# Residue replacements in a nanobody designed against a DUF3052 protein

The target was the DUF3052 domain-containing protein of *Pedobacter psychrophilus*.

Target sequence: MFMTSLFKKLNYKNSSEILILNAPSSFDSELLEMENITAVLRNTNSLKPIDFILCFAKNQSELDESFIKLNPLLNNDSIFWICYPKKTSKKYQCDFNRDTGFEKIRAAGLDSVRMVSVDDDWSALRFRNVELINR

Starting nanobody (VHH), numbered sequentially along the chain: EVQLVESGGGLVQPGGSLRLSCTTSTSIFSRFDMGWYRQAPGKQRELVASIATDGSTDYADSMKGRFTISRDNARNTVFLEMNNLTTEDTAVYYCNAILFENEDESDMYWGQGTQVTVSS

Co-folded model of the target and the binder:
């Protein structure tokens, strides 16, 4: 079985599990396909770090609250994406954007390295350990 | 692989000036939006100035009139001229580069930073 074209864009490798937090129902078909390939976790109860994390956040409060729970689950180079509503979305209004709102993530030693489109409503921004960026 | 190397930081007295440089390792420098950010101890990283591929610039309000961003595409270099410095300008200054693949998708690159210290 092959990963979806979206998860290829999200740099999914061969990890045996992925953590998907706060996904909208519009993302369900994507995850059904990925369940053929990897374990899909939907909560932050793991007792060990996770190599691939994708977190949806509709607003600043949800982003910050989710990151508190996700930060302990990051390893040195977890593939870590925040999905947030596009400015052009007709379904969602978001009070942060690519440039603003990620201060707690940056304070944890991560910086943005790539943005991709998930669909008409959602952008994804990848964060990576600053010690690994441009090294 | 894009690497950003900042230089030009150092110690300067209040009222002084510094010129920061950021040189890139890419043959496609002219396609990058370039920027300078800074982070003071205990503070969040903030935009100082940016310069788009078409040469248009943007400045944080507190830097207007004191700082000038410019680029030299022939030398793959972006500059930040900083004048009339105050102790509040003390920070690590980071070079940033953004390559847009299209309206919605981009790659982002950060330098390691250069320390600027304004002290009497």
């Amino acid at each position: 079985m092959f990963m979806t074209s979206l998860f290829k864009k999200l740099n999914y490798k061969n990890s045996s599990e992925i953590l998907i937090l706060n996904a909208p129902s519009s993302f369900d078909s994507e995850l059904l396909e990925m369940e053929n390939i990897t374990a899909v976790l939907r909560n932050t109860n793991s007792l060990k770090p996770i190599d691939f994390i994708l977190c949806f956040a509709k607003n600043q409060s949800e982003l910050d609250e989710s990151f508190i729970k996700l930060n302990p689950l990051l390893n040195n180079d977890s593939i870590f994406w925040i999905c947030y509503p596009k400015k052009t979305s007709k379904k969602y209004q978001c009070d942060f954007n690519r440039d603003t709102g990620f201060e707690k993530i940056r304070a944890a030693g991560l910086d943005s390295v790539r943005m991709v489109s998930v669909d008409d409503d959602w952008s994804a921004l990848r964060f990576r350990n600053v010690e690994l960026i441009n090294r | 692989e894009v690497q950003l190397v900042e230089s030009g930081g150092g110690l300067v007295q209040p009222g002084g000036s510094l010129r920061l440089s950021c040189t890139t390792s890419t043959s496609i420098f002219s396609r990058f939006d370039m920027g300078w950010y800074r982070q003071a101890p205990g503070k969040q990283r903030e935009l100082v100035a940016s310069i788009a591929t078409d040469g248009s610039t943007d400045y944080a309000d507190s830097m207007k009139g004191r700082f000038t961003i410019s680029r030299d595409n022939a030398r793959n270099t972006v500059f930040l001229e900083m004048n009339n410095l105050t102790t509040e300008d003390t920070a690590v200054y980071y070079c940033n580069a953004i390559l847009f693949e299209n309206e919605d998708e981009s790659d982002m690159y950060w330098g390691q930073g250069t320390q600027v210290t304004v002290s009497s």

All structures and outcomes came from computation, and none was measured experimentally.

## 1. D107E

With D107E in place, predicted binding was weaker than for the starting nanobody, which served as the first reference. Asp107, in the binder's CDR3 loop, had formed a salt bridge with target Arg114. Glutamate kept the charge and added a methylene group, but the design could not be placed reliably on the target, so its contacts offered no explanation.

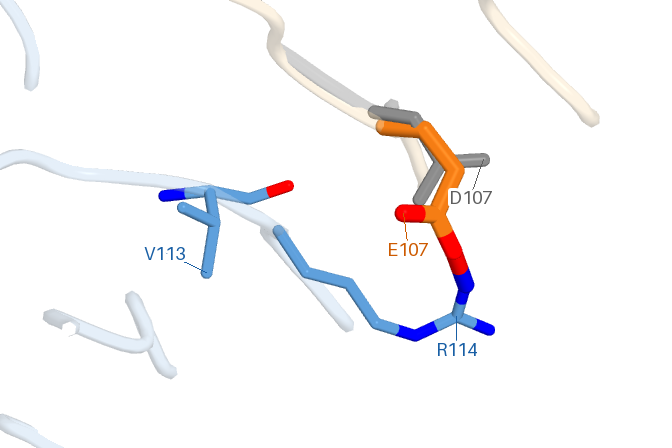
Binder replacement D107E with target Val113 and Arg114, showing the old side chain in gray, the new one in orange and target residues in blue. Here and below, any dashes link polar atoms that lie close in one sampled model; the description keeps to bonds found in a majority of the models.

## 2. D107G

The binder was altered by D107G, and its predicted grip loosened greatly. Glycine removed the side chain that had paired with target Arg114, and no dependable bound arrangement emerged. Because the flanking binder residues, Ser106 and Met108, both hydrogen-bonded to the backbone of a target strand, added flexibility between them may have made that pairing harder to maintain.

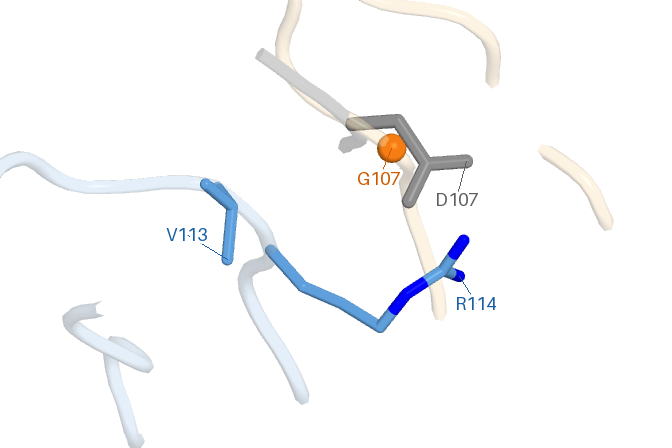
Binder replacement D107G with target Val113 and Arg114.

## 3. Y109L

Given Y109L, binding was expected to diminish. Tyr109 of CDR3 had made no persistent contact with the target, yet with leucine the binding geometry became uncertain. The aromatic ring may have supported the shape of the loop, although the contacts did not establish this.

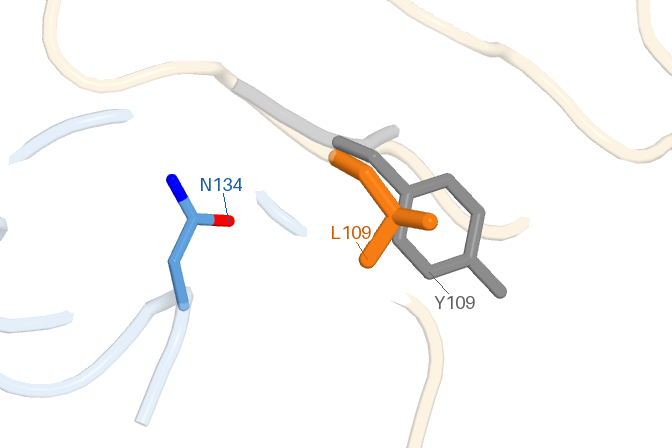
Binder replacement Y109L with target Asn134.

## 4. E101Y

With E101Y in place, modelled binding was weaker than for the reference. Glu101 in CDR3 had formed a salt bridge with target Arg114, the same partner as binder Asp107. The tyrosine design had no well-defined position on the target. A bulky neutral ring was presumably a poor substitute for a carboxylate suitably placed against the arginine.

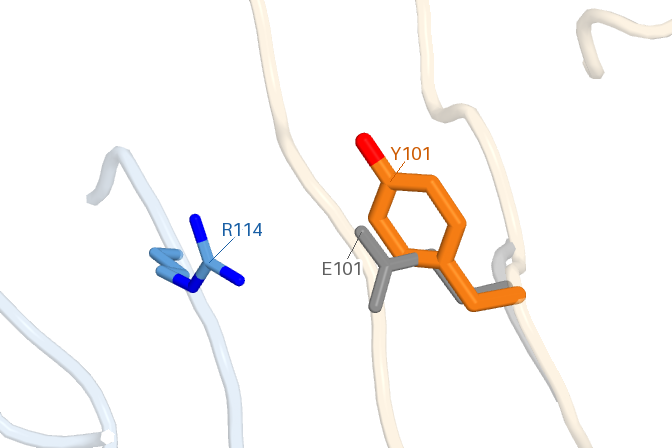
Binder replacement E101Y with target Arg114.

## 5. E105W

The replacement E105W loosened the binder's computed hold on the target. Glu105 in CDR3 had formed a salt bridge with target Lys9 and rested against target Val116, and tryptophan retained only the valine contact. Binder Asp104 took over the pairing with Lys9, but binder Glu101 lost its salt bridge to target Arg114. The large indole thus appeared to disturb charge pairing beyond its own position.

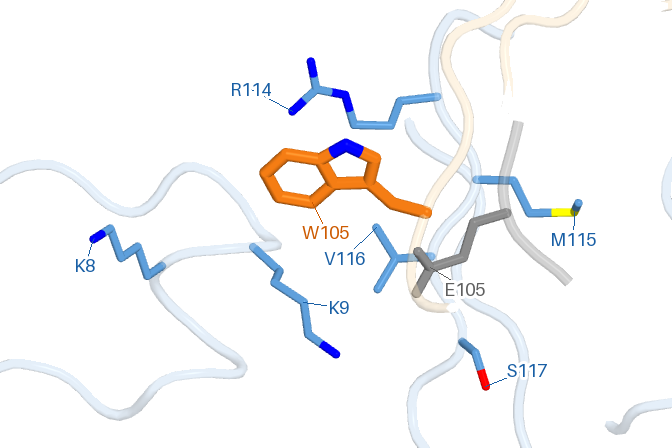
Binder replacement E105W with target Lys8, Lys9 and Arg114 to Ser117.

## 6. E101G

Given E101G, the model expected greatly diminished binding. Glycine left nothing to continue the salt bridge from binder Glu101 to target Arg114, and the complex could not be modelled with confidence. Its effect was larger than that of tyrosine, perhaps because it made the loop more flexible as well as removing the charge.

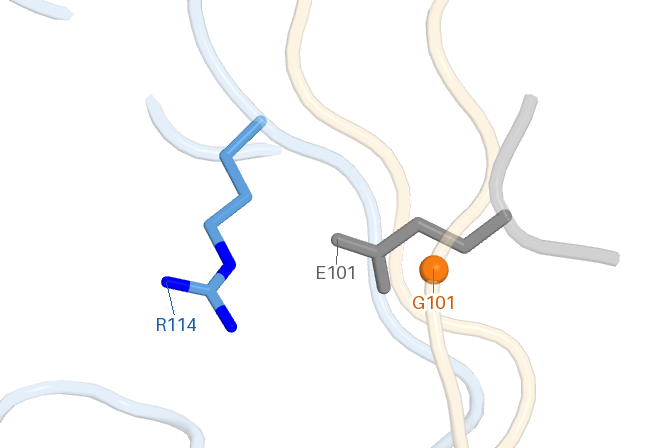
Binder replacement E101G with target Arg114.

## 7. D107S and Y109P

With D107S and Y109P in place, predicted binding was much weaker than for the reference. Binder Asp107 had paired with target Arg114, whereas Tyr109 had no lasting partner, and the new design gave no trustworthy complex. Proline restricts the backbone and could have distorted this end of CDR3, but its effect could not be separated from that of the serine.

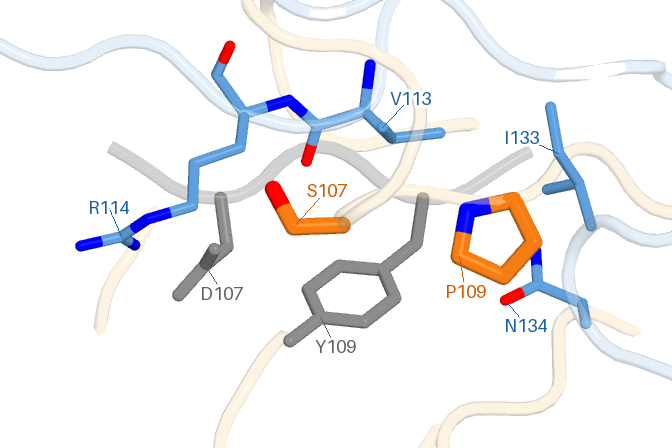
Binder replacements D107S and Y109P, laid onto the earlier design's pose, with target Val113, Arg114, Ile133 and Asn134.

## 8. D104Y

The binder was altered by D104Y, and its predicted grip tightened greatly. Asp104 in CDR3 had formed a salt bridge with target Lys86 and lain against target Ser117. Tyrosine gave up the salt bridge, stayed against Ser117 and added a backbone-to-backbone hydrogen bond with it, extending the pairing along the target strand.

The framework also gained hydrogen bonds: from binder Gln39 and the backbone of binder Arg45 to target Glu103, and from binder Gln44 to the backbone of target Gly101. Binder Glu105 lost its salt bridge to target Lys9 and its contact with Val116. These scattered changes suggested that the benefit came from a reseating of the nanobody more than from contacts of the ring itself. This design became the reference.

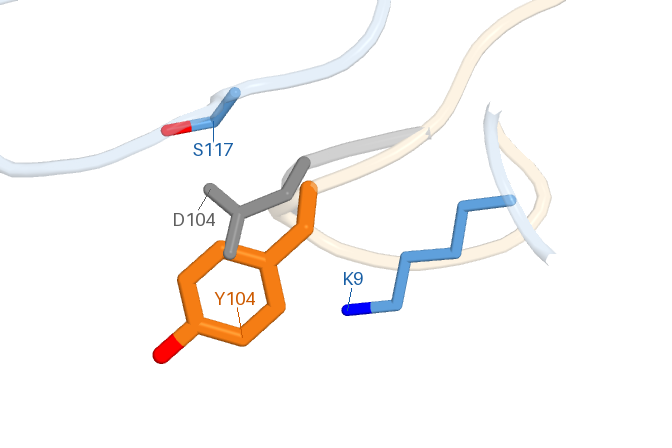
Binder replacement D104Y, with the old binder laid onto the new pose, and target Lys9 and Ser117.

## 9. E105W

Given E105W in the new reference, binding was expected to diminish sharply. Here binder Glu105 had touched target Lys9 and formed a salt bridge with target Arg114. Tryptophan lay against Lys9, Arg114 and Val116, while binder Tyr104 gained packing with Lys9 and lost it with target Ser117. As in design 5, binder Glu101 lost its salt bridge to Arg114. The added packing apparently could not make up for the lost charge pairs.

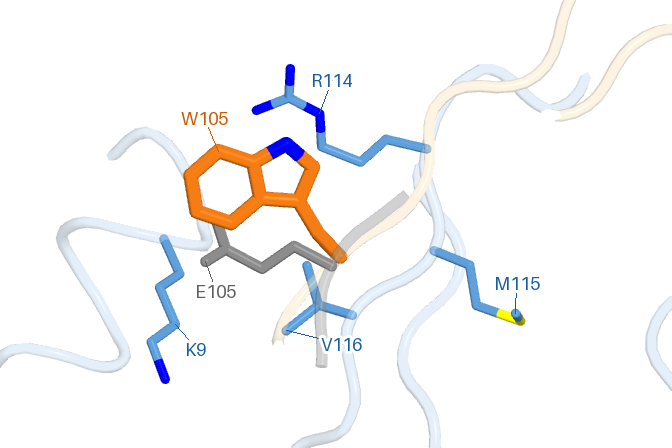
Binder replacement E105W with target Lys9, Arg114, Met115 and Val116.

## 10. M108S

With M108S in place, computed binding was far weaker than for the reference. Met108 in CDR3 had nestled among target Arg98, Ser112, Val113, Met115 and Leu125, with its backbone hydrogen-bonded to that of Val113. The serine design found no reliable binding mode. A small polar side chain probably could not cover this partly hydrophobic patch.

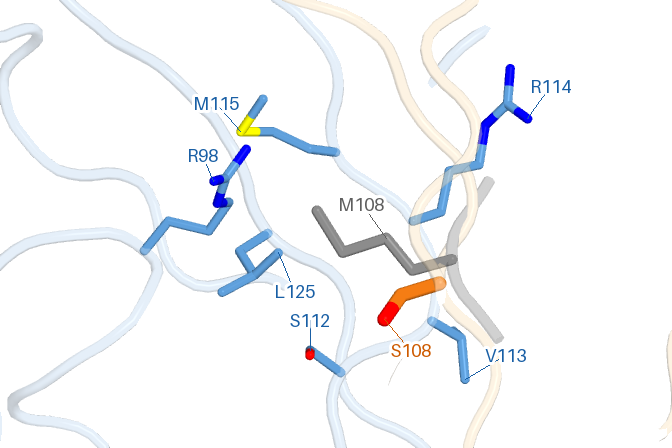
Binder replacement M108S with target Arg98, Ser112 to Met115, and Leu125.

## 11. E101D

The replacement E101D greatly loosened the binder's modelled grip. Aspartate still formed the salt bridge that glutamate had made with target Arg114, so the contacts alone did not explain the loss. One possibility was that the shorter side chain reached the arginine only with poorer geometry or some strain in the loop.

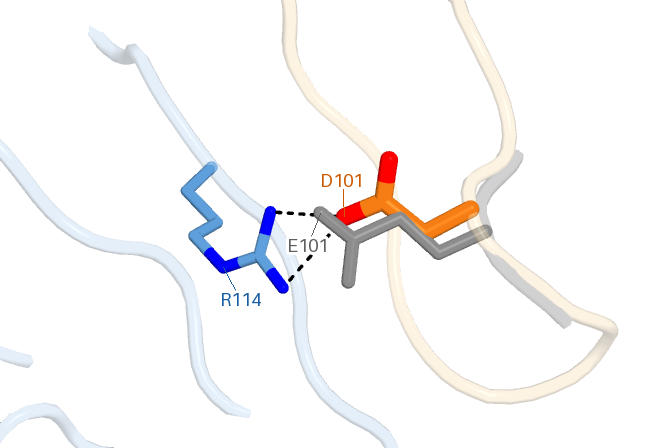
Binder replacement E101D with target Arg114.

## 12. S106L and M108Y

Given S106L and M108Y, the model expected diminished binding. In CDR3, Leu106 kept the serine's backbone hydrogen bond with target Met115 and added packing against that residue. Tyr108 kept the backbone bond to target Val113 and contact with Ser112, Val113 and Leu125, but it left Met115 and hydrogen-bonded to target Arg98 instead of packing against it.

Binder Glu105 regained its salt bridge with target Lys9 and its contact with Val116. In the framework, however, Tyr37 lost its hydrogen bond and packing with target Asp99, and Gln39 lost its hydrogen bond to target Glu103. The added bulk may have displaced the framework, though neither replacement could be blamed individually.

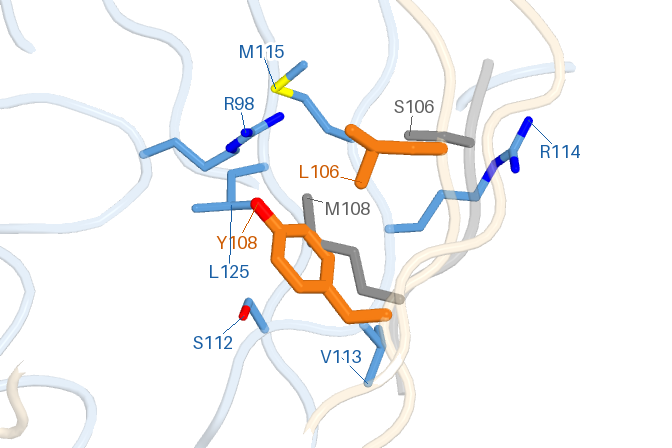
Binder replacements S106L and M108Y with target Arg98, Ser112 to Met115, and Leu125.

## 13. Y104N and M108L

With Y104N and M108L in place, predicted binding was stronger than for the reference. Binder Asn104 preserved the tyrosine's backbone hydrogen bond and packing with target Ser117, so those contacts did not require a ring. Binder Leu108 retained the backbone bond to target Val113 and sat against Ser112, Val113 and Arg114, without the methionine's contacts to Arg98, Met115 and Leu125. The less flexible leucine may have fitted the strand at a lower entropic cost, but neither replacement was tested alone. Both were carried forward in the new reference.

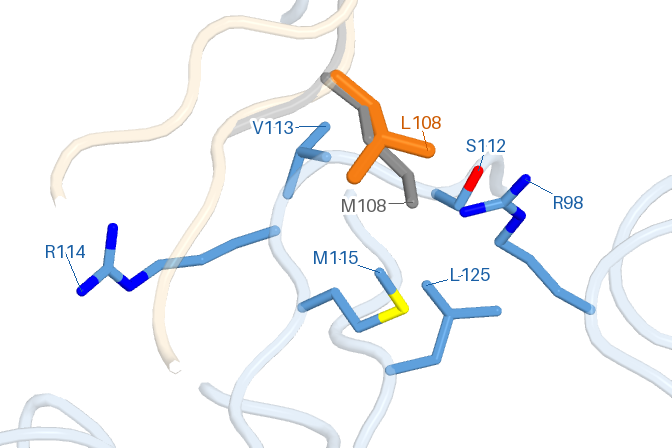
Binder replacement M108L with target Arg98, Ser112 to Met115, and Leu125.

## 14. L108Q

The binder was altered by L108Q, and its computed hold became much looser. Leu108 had rested on target Ser112, Val113 and Arg114, whereas the glutamine design could not be positioned with any certainty. Glutamine is close to methionine in size, so this result, together with that for serine, suggested that the site needed nonpolar character as well as volume.

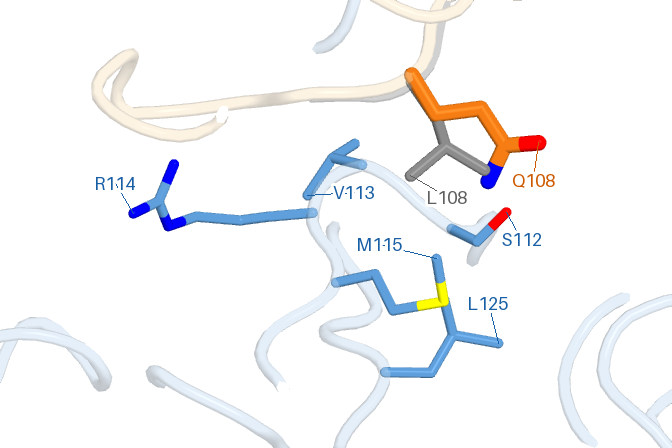
Binder replacement L108Q, laid onto the earlier design's pose, with target Ser112 to Met115 and Leu125.

## 15. D107Q

Given D107Q, expected binding was essentially unaltered. The salt bridge from binder Asp107 to target Arg114 gave way to only glancing contact with Val113 and Arg114. That charge pair therefore seemed dispensable, at least in this background. The contacts did not reveal why glutamine was tolerated here when the similarly sized glutamate had been unfavorable in the starting nanobody. The reference kept Asp107.

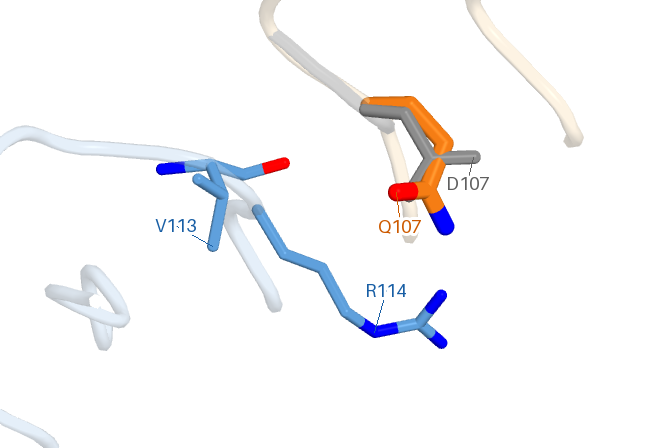
Binder replacement D107Q with target Val113 and Arg114.

## 16. S106Y

With S106Y in place, modelled binding was stronger than for the reference. Binder Ser106 had contributed only a backbone hydrogen bond with target Met115. Tyrosine kept it, packed against target Met115 and Arg98, and hydrogen-bonded to Arg98. A ring with a polar tip plausibly suited this pairing of a nonpolar and a charged neighbor.

The adjoining loop also rearranged. Binder Asn104 lost its contacts with target Ser117, while binder Glu105 moved its salt bridge from target Arg114 to Lys9, met Val116 and hydrogen-bonded to the Ser117 backbone. This design became the reference.

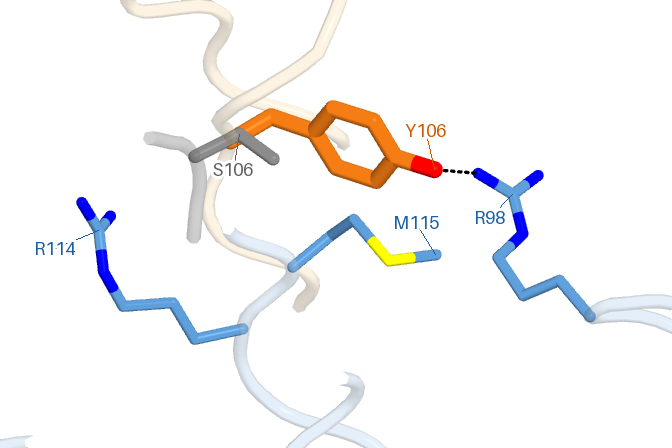
Binder replacement S106Y with target Arg98, Arg114 and Met115.

## 17. L108I

The replacement L108I left the predicted grip about as it was. Like leucine, isoleucine lay against target Val113 and Arg114 and made the backbone bond to Val113. It exchanged contact with target Arg98 for Ser112, and framework Gln112 of the binder lost contact with target Asn134. The site appeared to accept either branched hydrocarbon, and Leu108 was retained.

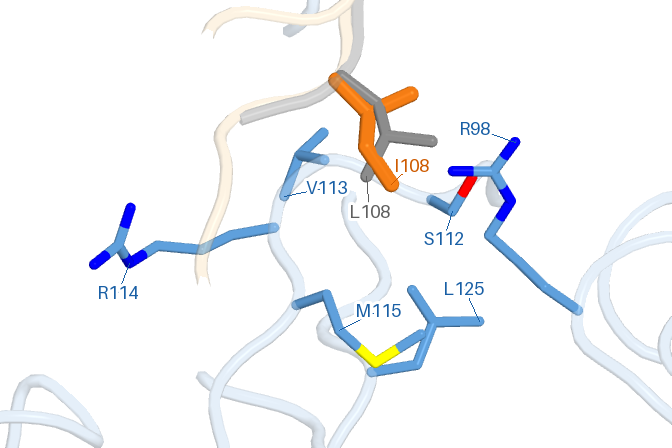
Binder replacement L108I with target Arg98, Ser112 to Met115, and Leu125.

## Final design and preferences of the target

Design 16 was the best overall. It differed from the starting nanobody by D104N, S106Y and M108L and was predicted to bind much more strongly, through a confidently modelled interface.

Final sequence: EVQLVESGGGLVQPGGSLRLSCTTSTSIFSRFDMGWYRQAPGKQRELVASIATDGSTDYADSMKGRFTISRDNARNTVFLEMNNLTTEDTAVYYCNAILFENENEYDLYWGQGTQVTVSS

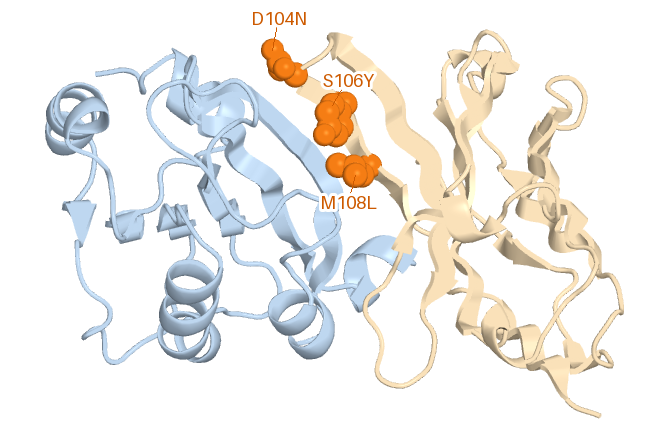
The whole final complex, with the target in pale blue, the binder in pale orange and side chains that differ from the start as orange spheres.

The predictions favored a CDR3 whose backbone paired with target Val113 and Met115 through binder positions 108 and 106. Position 108 called for an aliphatic, nonpolar side chain such as leucine, isoleucine or methionine, and position 106 benefited from a tyrosine that engaged target Arg98 and Met115. Glutamate was preferred at binder position 101, facing target Arg114, and at 105, within reach of target Lys9 or Arg114. At position 104, the better designs carried neutral tyrosine or asparagine in place of aspartate, while 107 accepted aspartate or glutamine. Framework residues, none of which was varied, extended the interface: Tyr37 met target Arg98 and Asp99, Arg45 paired with target Asp111, and Trp110 met target Asp111 and Ser112.

The predictions disfavored serine or glutamine at binder position 108, glycine at 101 or 107, tyrosine at 101 and tryptophan at 105. They also argued against assuming that a modest change is harmless, since exchanging one acid for the other at 101 or 107, or replacing the non-contacting Tyr109 with leucine, lowered computed binding.